# A nanobody against a viral DnaA C-terminal domain-containing protein

The target is the chromosomal replication initiator DnaA C-terminal domain-containing protein from Prokaryotic dsDNA virus sp.

Target sequence: MIQKEINKIKFIAEQYLDIPLGSIDGEKRTRDISLARMVVGAFIICDLDISIGKACKLLNRDRTSFYFYQKKYKEYMSDCKIYPEYIELYNFIHDTYMNDQKSLLKDANTKNWLYKLETVKNHQKIIDRKMKQIEKEAKMLGI

Starting nanobody, numbered sequentially along the chain: QVQLVESGGGLVQPGRSLRLSCAASGYSFKIRYMAWYRQAPGKQRELVASILSGGLTNYADSVKGRFTISRDNGKNTVYLQMNSLKPEDTAVYYCNVAANLYWGQGTQVTVSS

A model of the two together, with the target as the first chain:
Amino acid sequence: MIQKEINKIKFIAEQYLDIPLGSIDGEKRTRDISLARMVVGAFIICDLDISIGKACKLLNRDRTSFYFYQKKYKEYMSDCKIYPEYIELYNFIHDTYMNDQKSLLKDANTKNWLYKLETVKNHQKIIDRKMKQIEKEAKMLGI
Amino acid sequence: QVQLVESGGGLVQPGRSLRLSCAASGYSFKIRYMAWYRQAPGKQRELVASILSGGLTNYADSVKGRFTISRDNGKNTVYLQMNSLKPEDTAVYYCNVAANLYWGQGTQVTVSS
């Protein structure tokens, strides 16, 4: 679900900045919390290609905030010397989130394989029961 | 400006230990991210371990349980304790701070009989 992915991105930003969980969704406007909102907002609309209208609902922020996030994204990403901490956080979110998506895809494939294996094991149990019944019937017939 | 001074590399026998250090200076902001990468000949540079200022760590699967990353925030220094070294750990080890913005020159680690 898309909200679950947004929650992961917020969590990553909060861990990087060592700010309390839920800070992005709160009302405080400290430098680190403002930085987190700006980068998370930009990542969602610019990297994940989520529309501003949908992003407003997912982050409970108005359209004006996202136009500001876009403007700052273009400014800060153009030159790493303008706001190095912005780029640091953006890079960390990008790399951590993308590695998590690769790991989740690998885990989903592993879950699918384990499900297939369990299904085959259950079928083998059914086959084993049927074989025992056939053997029992053969013995009763003197074969 | 930003300077990263790596130390602790060398030649060791398999099964032995090394401790790498990297001191960062000249960075104007809190150093939130510190990491060790390595690059073996003919291979791409890979993350070995990373640590955030709050203590959260991450390790490559190939080194889990053998390597330990730690940091001293007061000295802006990151450490890599490398135990049970294998020939496959042979590489140039690079210090990295500020999420891929700044890199050390690298220190050679060679694990060989």

All structures and effects on binding described here are computed predictions, not measurements.

## A98G

Ala98, in the nanobody's CDR3, packs against Glu88 on a target helix. Removing its methyl group with A98G is expected to help, and the variant becomes the baseline.

Gly98 only grazes Glu88. The neighbouring Ala99 also stops packing against that glutamate, while Phe29 in CDR1 starts to. Glycine takes up less room and allows more backbone conformations than alanine, so it may let the loops settle differently around Glu88.

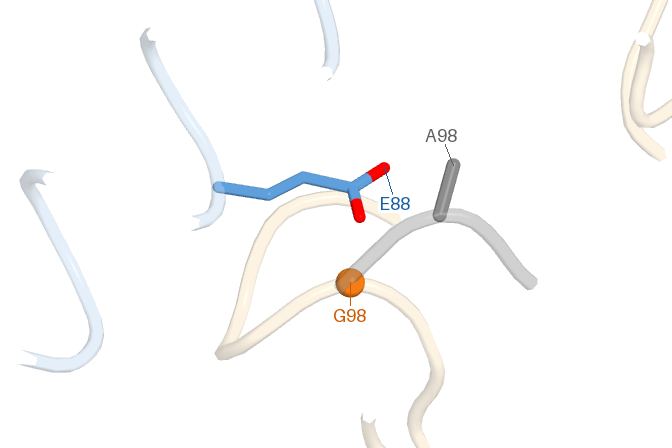
A98G beside target Glu88, with the old side chain in gray, the new one in orange and the target's residues in blue. Throughout, dashed lines are the polar contacts of just the one model drawn; a bond that most other predictions lack is treated as absent in the text.

## A99L

The next CDR3 residue, Ala99, rests against the ring of target Phe92. A99L replaces its methyl with a longer, branched hydrocarbon. The result is a large predicted loss, and alanine stays.

Leu99 packs against both Asn91 and Phe92 of the target, but there are costs elsewhere: the binder's Asn100 loses its hydrogen bond to target Asp95, and its Leu56 no longer packs against target Leu104. Since Leu56 lies in another loop, the extra bulk probably shifts the nanobody on the target surface.

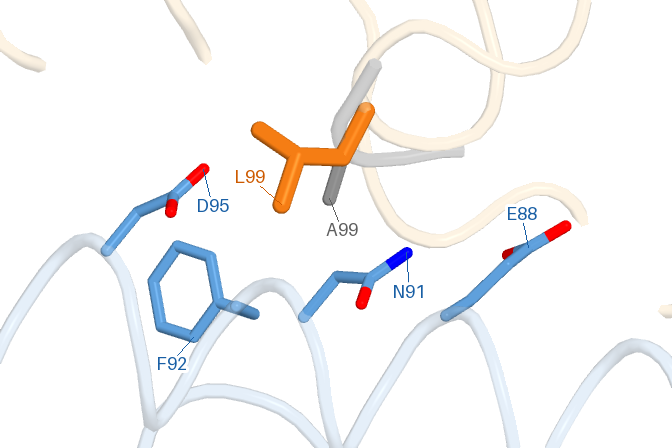
A99L with target Glu88, Asn91, Phe92 and Asp95.

## T57G

Thr57 in CDR2 makes only glancing contact with target Asp107. T57G, which removes the side chain, is expected to hurt and is not kept.

Gly57 has no lasting contact with the target, but so marginal an interaction hardly explains the result. Threonine favors an extended backbone, whereas glycine is very flexible, so the mutation may loosen this part of CDR2.

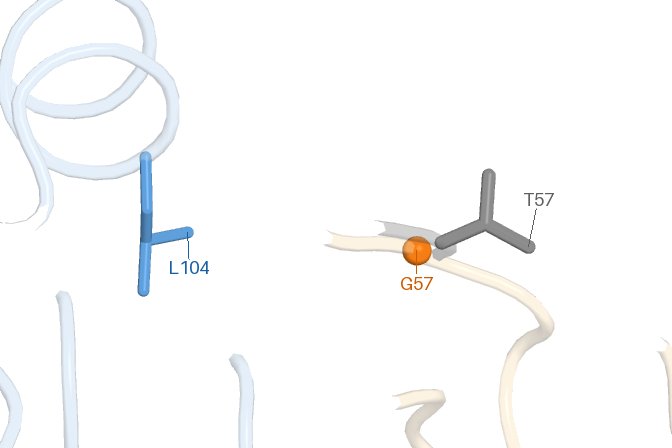
T57G shown with target Leu104.

## F29G

In CDR1, the ring of Phe29 lies against Pro84, Glu85 and Glu88 on a target helix. F29G takes the whole side chain away. Predicted binding is essentially unchanged, and the baseline keeps phenylalanine.

Gly29 makes no persistent contact, so the packing disappears at no apparent cost. Perhaps a purely nonpolar ring earns little on this acidic patch, where the benefit of covering proline could be offset by screening carboxylates from water.

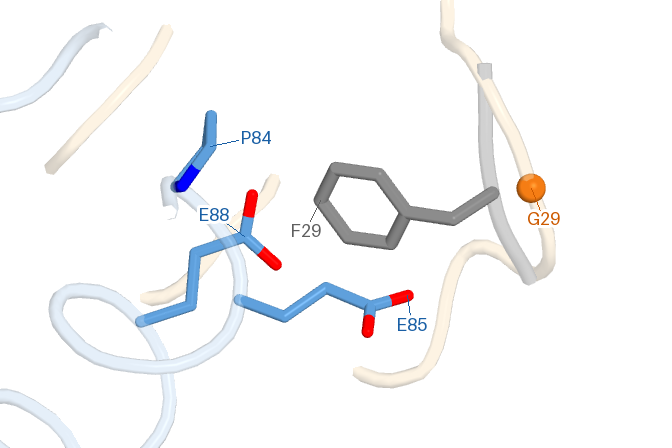
F29G with target Pro84, Glu85 and Glu88.

## F29Y

F29Y adds a hydroxyl to the same ring that rests on target Pro84, Glu85 and Glu88. This brings a predicted gain, and Tyr29 joins Gly98 in the baseline.

Tyrosine preserves the packing and also forms a hydrogen bond to Glu88. The likely advantage is that the carboxylate now has a polar partner on the ring that covers it. Set beside the indifference to glycine, this suggests that the ring becomes worthwhile when it also carries a donor.

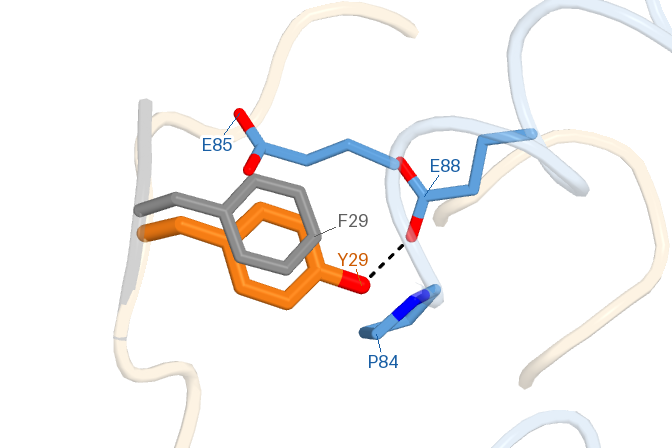
F29Y with target Pro84, Glu85 and Glu88.

## R32L

Arg32 in CDR1 packs against target Tyr16 and Leu17, donates a hydrogen bond to the Leu17 backbone and forms a salt bridge with the target's Asp32. R32L substitutes a shorter, uncharged side chain. It is expected to hurt severely, and arginine is retained.

The variant cannot be placed on the target with confidence, so its contacts are unknown. Leucine could in principle supply some of the packing, but its side chain can neither donate a hydrogen bond nor pair with an aspartate. Those polar interactions probably help fix the nanobody's position.

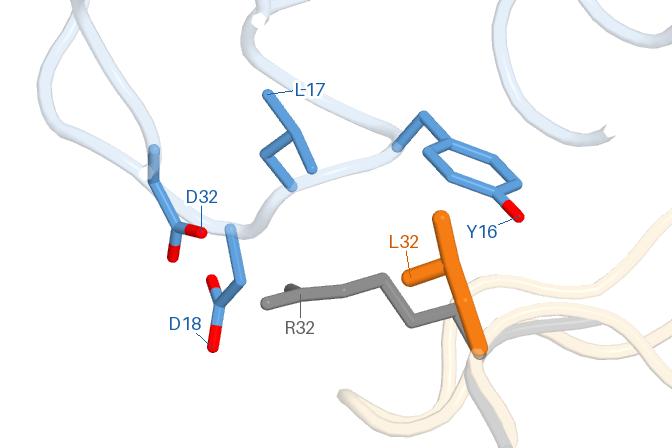
R32L, laid onto the baseline's pose, with target Tyr16, Leu17, Asp18 and Asp32.

## Y33T

The adjacent CDR1 residue, Tyr33, packs against target Phe92. Y33T keeps a hydroxyl but exchanges the ring for a short, branched side chain. A large predicted loss follows, and the mutation is discarded.

No reliable binding arrangement emerges for this variant. Threonine probably lacks the reach and the broad surface needed to cover Phe92, and its hydroxyl sits too near the backbone to stand in for that of tyrosine.

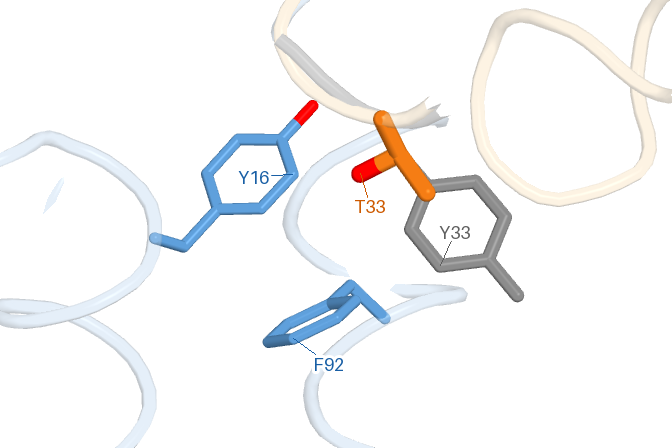
Y33T with target Tyr16 and Phe92.

## N100I

Asn100 in CDR3 forms a hydrogen bond to Asp95, on the same helical stretch of the target as Asn91 and Phe92. Replacing the amide with hydrocarbon in N100I is expected to hurt, so the baseline stands.

Ile100 packs against Asn91, but the bond to Asp95 is gone. Both target residues are polar, and a nonpolar contact appears to be poor compensation for leaving the aspartate without its donor.

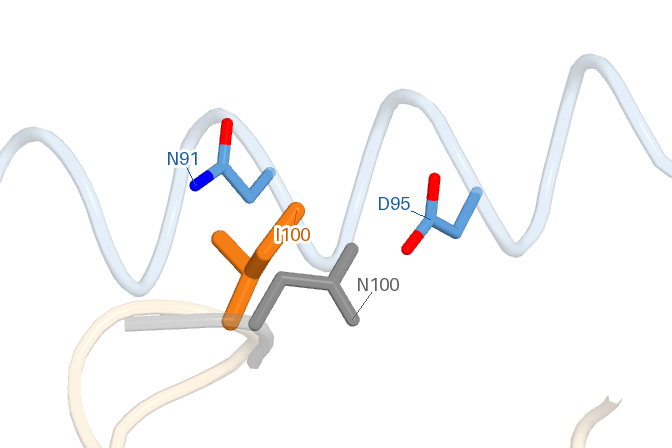
N100I with target Asn91 and Asp95.

## L56N

In the current baseline, Leu56 of CDR2 only brushes target Gln15 and Leu104. L56N introduces a polar side chain of similar size. The prediction shows neither gain nor loss, and leucine remains.

Asn56 still grazes Gln15 but no longer touches Leu104. Such tolerance of a change in polarity is consistent with a position on the rim of the interface, where neither side chain is closely engaged.

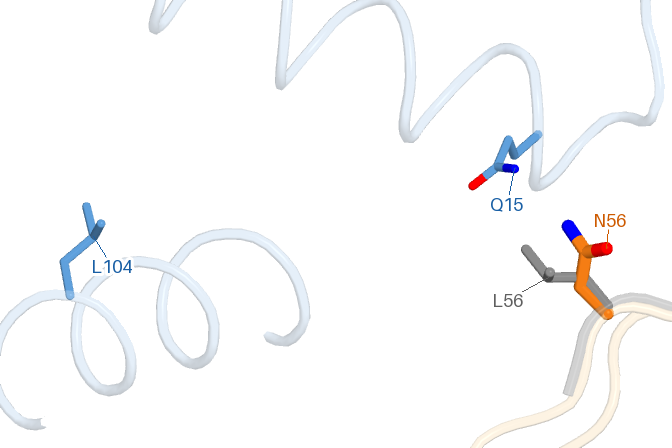
L56N with target Gln15 and Leu104.

## R32I

R32I returns to the CDR1 arginine that lies against target Tyr16 and Leu17, bonds to the Leu17 backbone and pairs with target Asp32. With isoleucine in its place, the predicted loss is large, and Arg32 again stays.

As with leucine, the modelled complex is too uncertain to show new contacts. That both hydrocarbon shapes fare so poorly suggests the site needs what they both lack: a long reach ending in a positively charged hydrogen-bond donor.

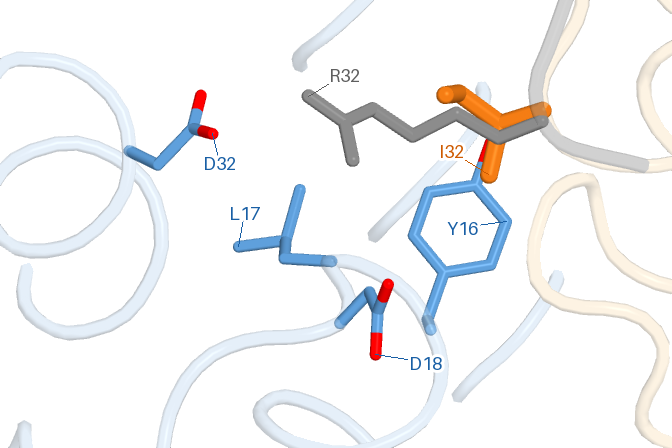
R32I, superimposed on the baseline's pose, with target Tyr16, Leu17, Asp18 and Asp32.

## G54R

Gly54 in CDR2 makes faint contact with Asp18, in a loop of the target. G54R installs a long, positively charged side chain. It leaves predicted binding about where it was and is not adopted.

Arg54 packs against Asp18, forms a salt bridge with it and makes a hydrogen bond to target Gln15. These contacts do not explain the unchanged outcome. One possibility is that the cost of immobilizing a flexible arginine and displacing water from the charges cancels their benefit.

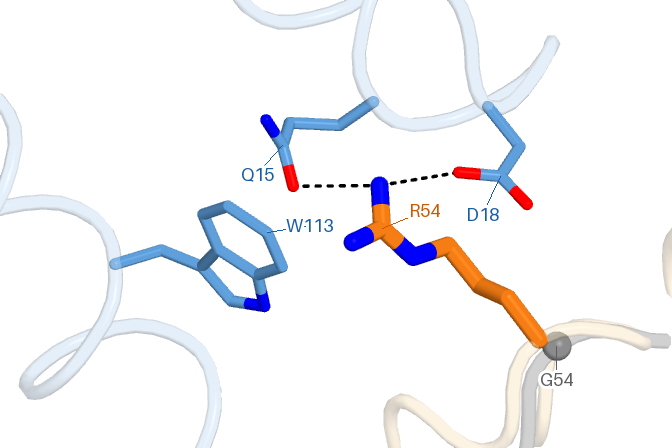
G54R with target Gln15, Asp18 and Trp113.

## Y29I

The baseline's Tyr29 covers target Pro84, Glu85 and Glu88 and is hydrogen-bonded to Glu88. Y29I exchanges the phenol for a branched aliphatic group. This is expected to hurt greatly, and tyrosine is kept.

The variant has no well-defined placement on the target. Loss of the ring and hydroxyl is unlikely to be the whole reason, because glycine lacks both and did about as well as phenylalanine. Isoleucine branches close to the backbone and may distort CDR1 or crowd the helix in a way the other residues avoid.

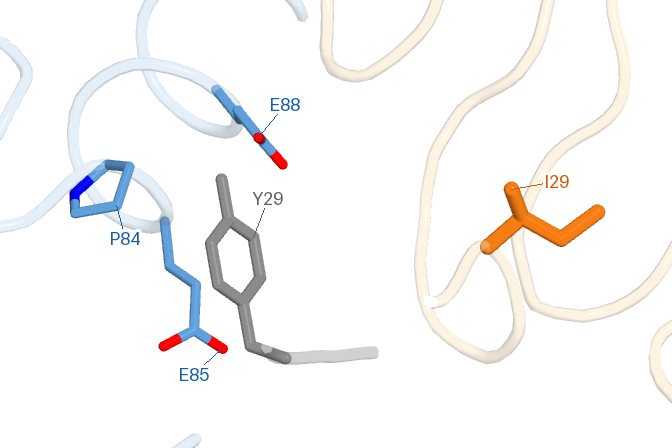
Y29I, laid onto the baseline's pose, with target Pro84, Glu85 and Glu88.

## L52Y

Leu52 in CDR2 packs against the rings of target Tyr16 and Phe92. L52Y puts a larger, aromatic side chain in that space. The outcome is a large predicted loss, leaving the baseline as it is.

No dependable complex is predicted, so the cause can only be inferred. Leucine may already fill the room available against these rings, while a longer, rigid tyrosine could collide with them or bury its hydroxyl without a partner.

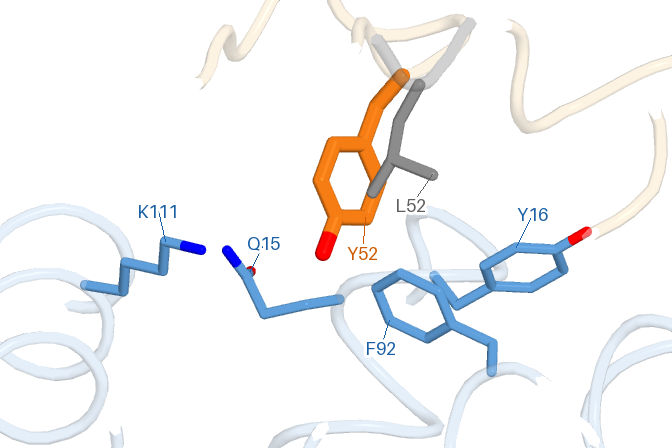
L52Y with target Gln15, Tyr16, Phe92 and Lys111.

## Y27H

Tyr27 in CDR1, like Tyr29, forms a hydrogen bond to target Glu88. Y27H offers a smaller ring that is also capable of hydrogen bonding. The mutation is expected to hurt and is set aside.

His27 makes no sustained contact with the target. Its ring nitrogens lie closer to the backbone than a tyrosine hydroxyl and probably fall short of the carboxylate. The smaller ring might also give the loop less support.

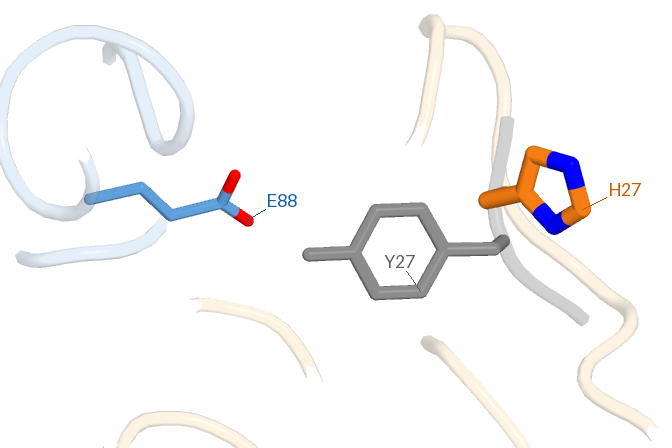
Y27H with target Glu88.

## Y102R

Tyr102, at the end of CDR3, only skims target Glu88. Y102R places a positive charge in this acidic neighbourhood. No appreciable change is predicted, and the baseline retains tyrosine.

Arg102 forms no stable contact with the target, so the opposite charges do not yield a salt bridge. The hydrogen bond from the binder's Tyr27 to Glu88 also disappears. Since that carries no evident penalty here, the loss predicted for Y27H may involve more than the bond alone.

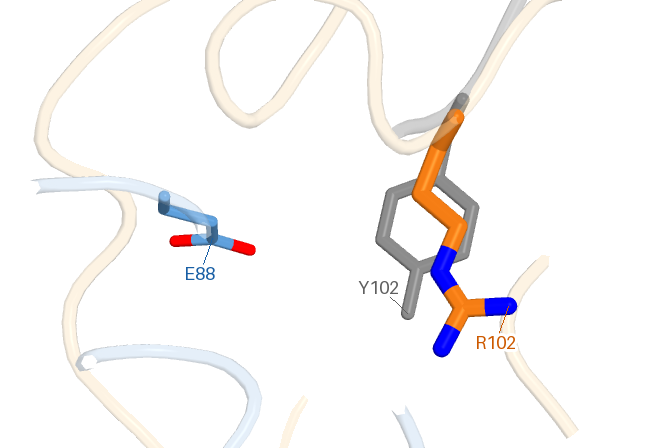
Y102R with target Glu88.

## G54S

G54S gives a small polar side chain to the CDR2 glycine that lies at the edge of contact with target Asp18. The result is a predicted gain, and the variant becomes the baseline.

Ser54 packs against Asp18, with no hydrogen bond evident. Serine may fill a small gap and steady the loop without the cost of ordering a long side chain. That would fit the comparison with arginine, which engages the target more extensively for no predicted benefit.

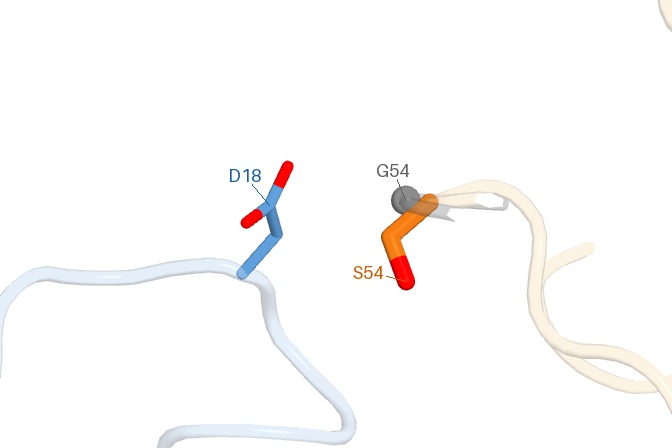
G54S with target Asp18.

## Y33K

Y33K replaces the CDR1 tyrosine that rests on target Phe92 with a long, flexible, charged side chain. It is expected to hurt badly, and Tyr33 stays.

The prediction does not settle on a trustworthy pose. Lysine has the length that threonine lacks, yet both give large predicted losses. Neither offers a flat aromatic face, which is probably what this contact with phenylalanine needs.

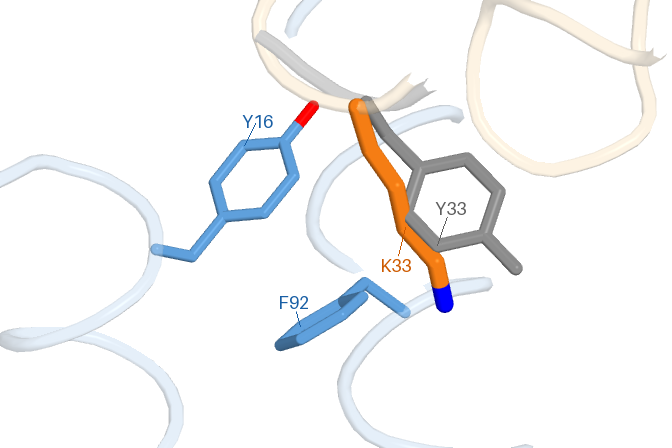
Y33K, superimposed on the baseline's pose, with target Tyr16 and Phe92.

## What the target asks of a binder

The best design overall is F29Y+G54S+A98G. It represents a large predicted gain over the starting nanobody, and its modelled interface is of moderate confidence.

Final sequence: QVQLVESGGGLVQPGRSLRLSCAASGYSYKIRYMAWYRQAPGKQRELVASILSSGLTNYADSVKGRFTISRDNGKNTVYLQMNSLKPEDTAVYYCNVGANLYWGQGTQVTVSS

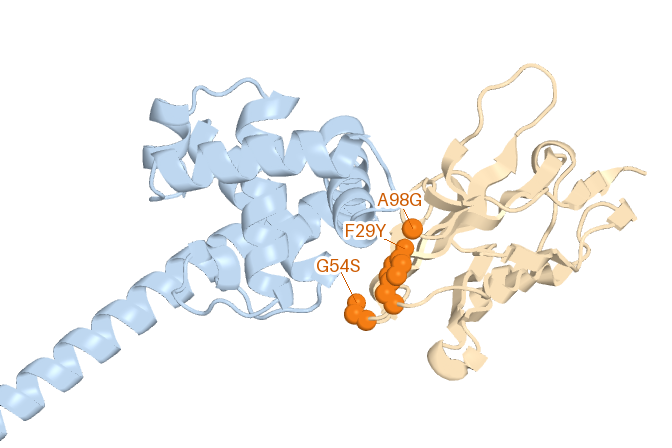
The whole final complex, with the target in pale blue, the binder in pale orange and the side chains that differ from the start as orange spheres.

The predictions favor an interface built on binder Arg32, Tyr33 and Leu52. Position 32 calls for a long cationic donor that reaches the target's Asp32 and Leu17 backbone. Position 33 favors an aromatic ring against target Phe92, and position 52 a moderately sized aliphatic side chain against Tyr16 and Phe92.

Along the target's acidic helical surface, the predictions favor neutral hydrogen-bond donors: tyrosines at binder positions 27 and 29 for Glu88, and asparagine at 100 for Asp95. Small residues are preferred nearby, with glycine at 98 and alanine at 99, whose backbone bonds to target Asn91. Serine suits position 54, beside target Asp18. The final model also has binder Asn58 bonded to target Gln101 and binder Leu101 against target Cys80 and Glu88, though neither position was varied.

The predictions argue against replacing the polar groups at 32 and 100 with hydrocarbon, removing the ring at 33, adding bulk at 52 or 99, and using histidine at 27, isoleucine at 29 or glycine at 57. Asparagine at 56 and arginine at 54 or 102 are tolerated, but bring no predicted gain.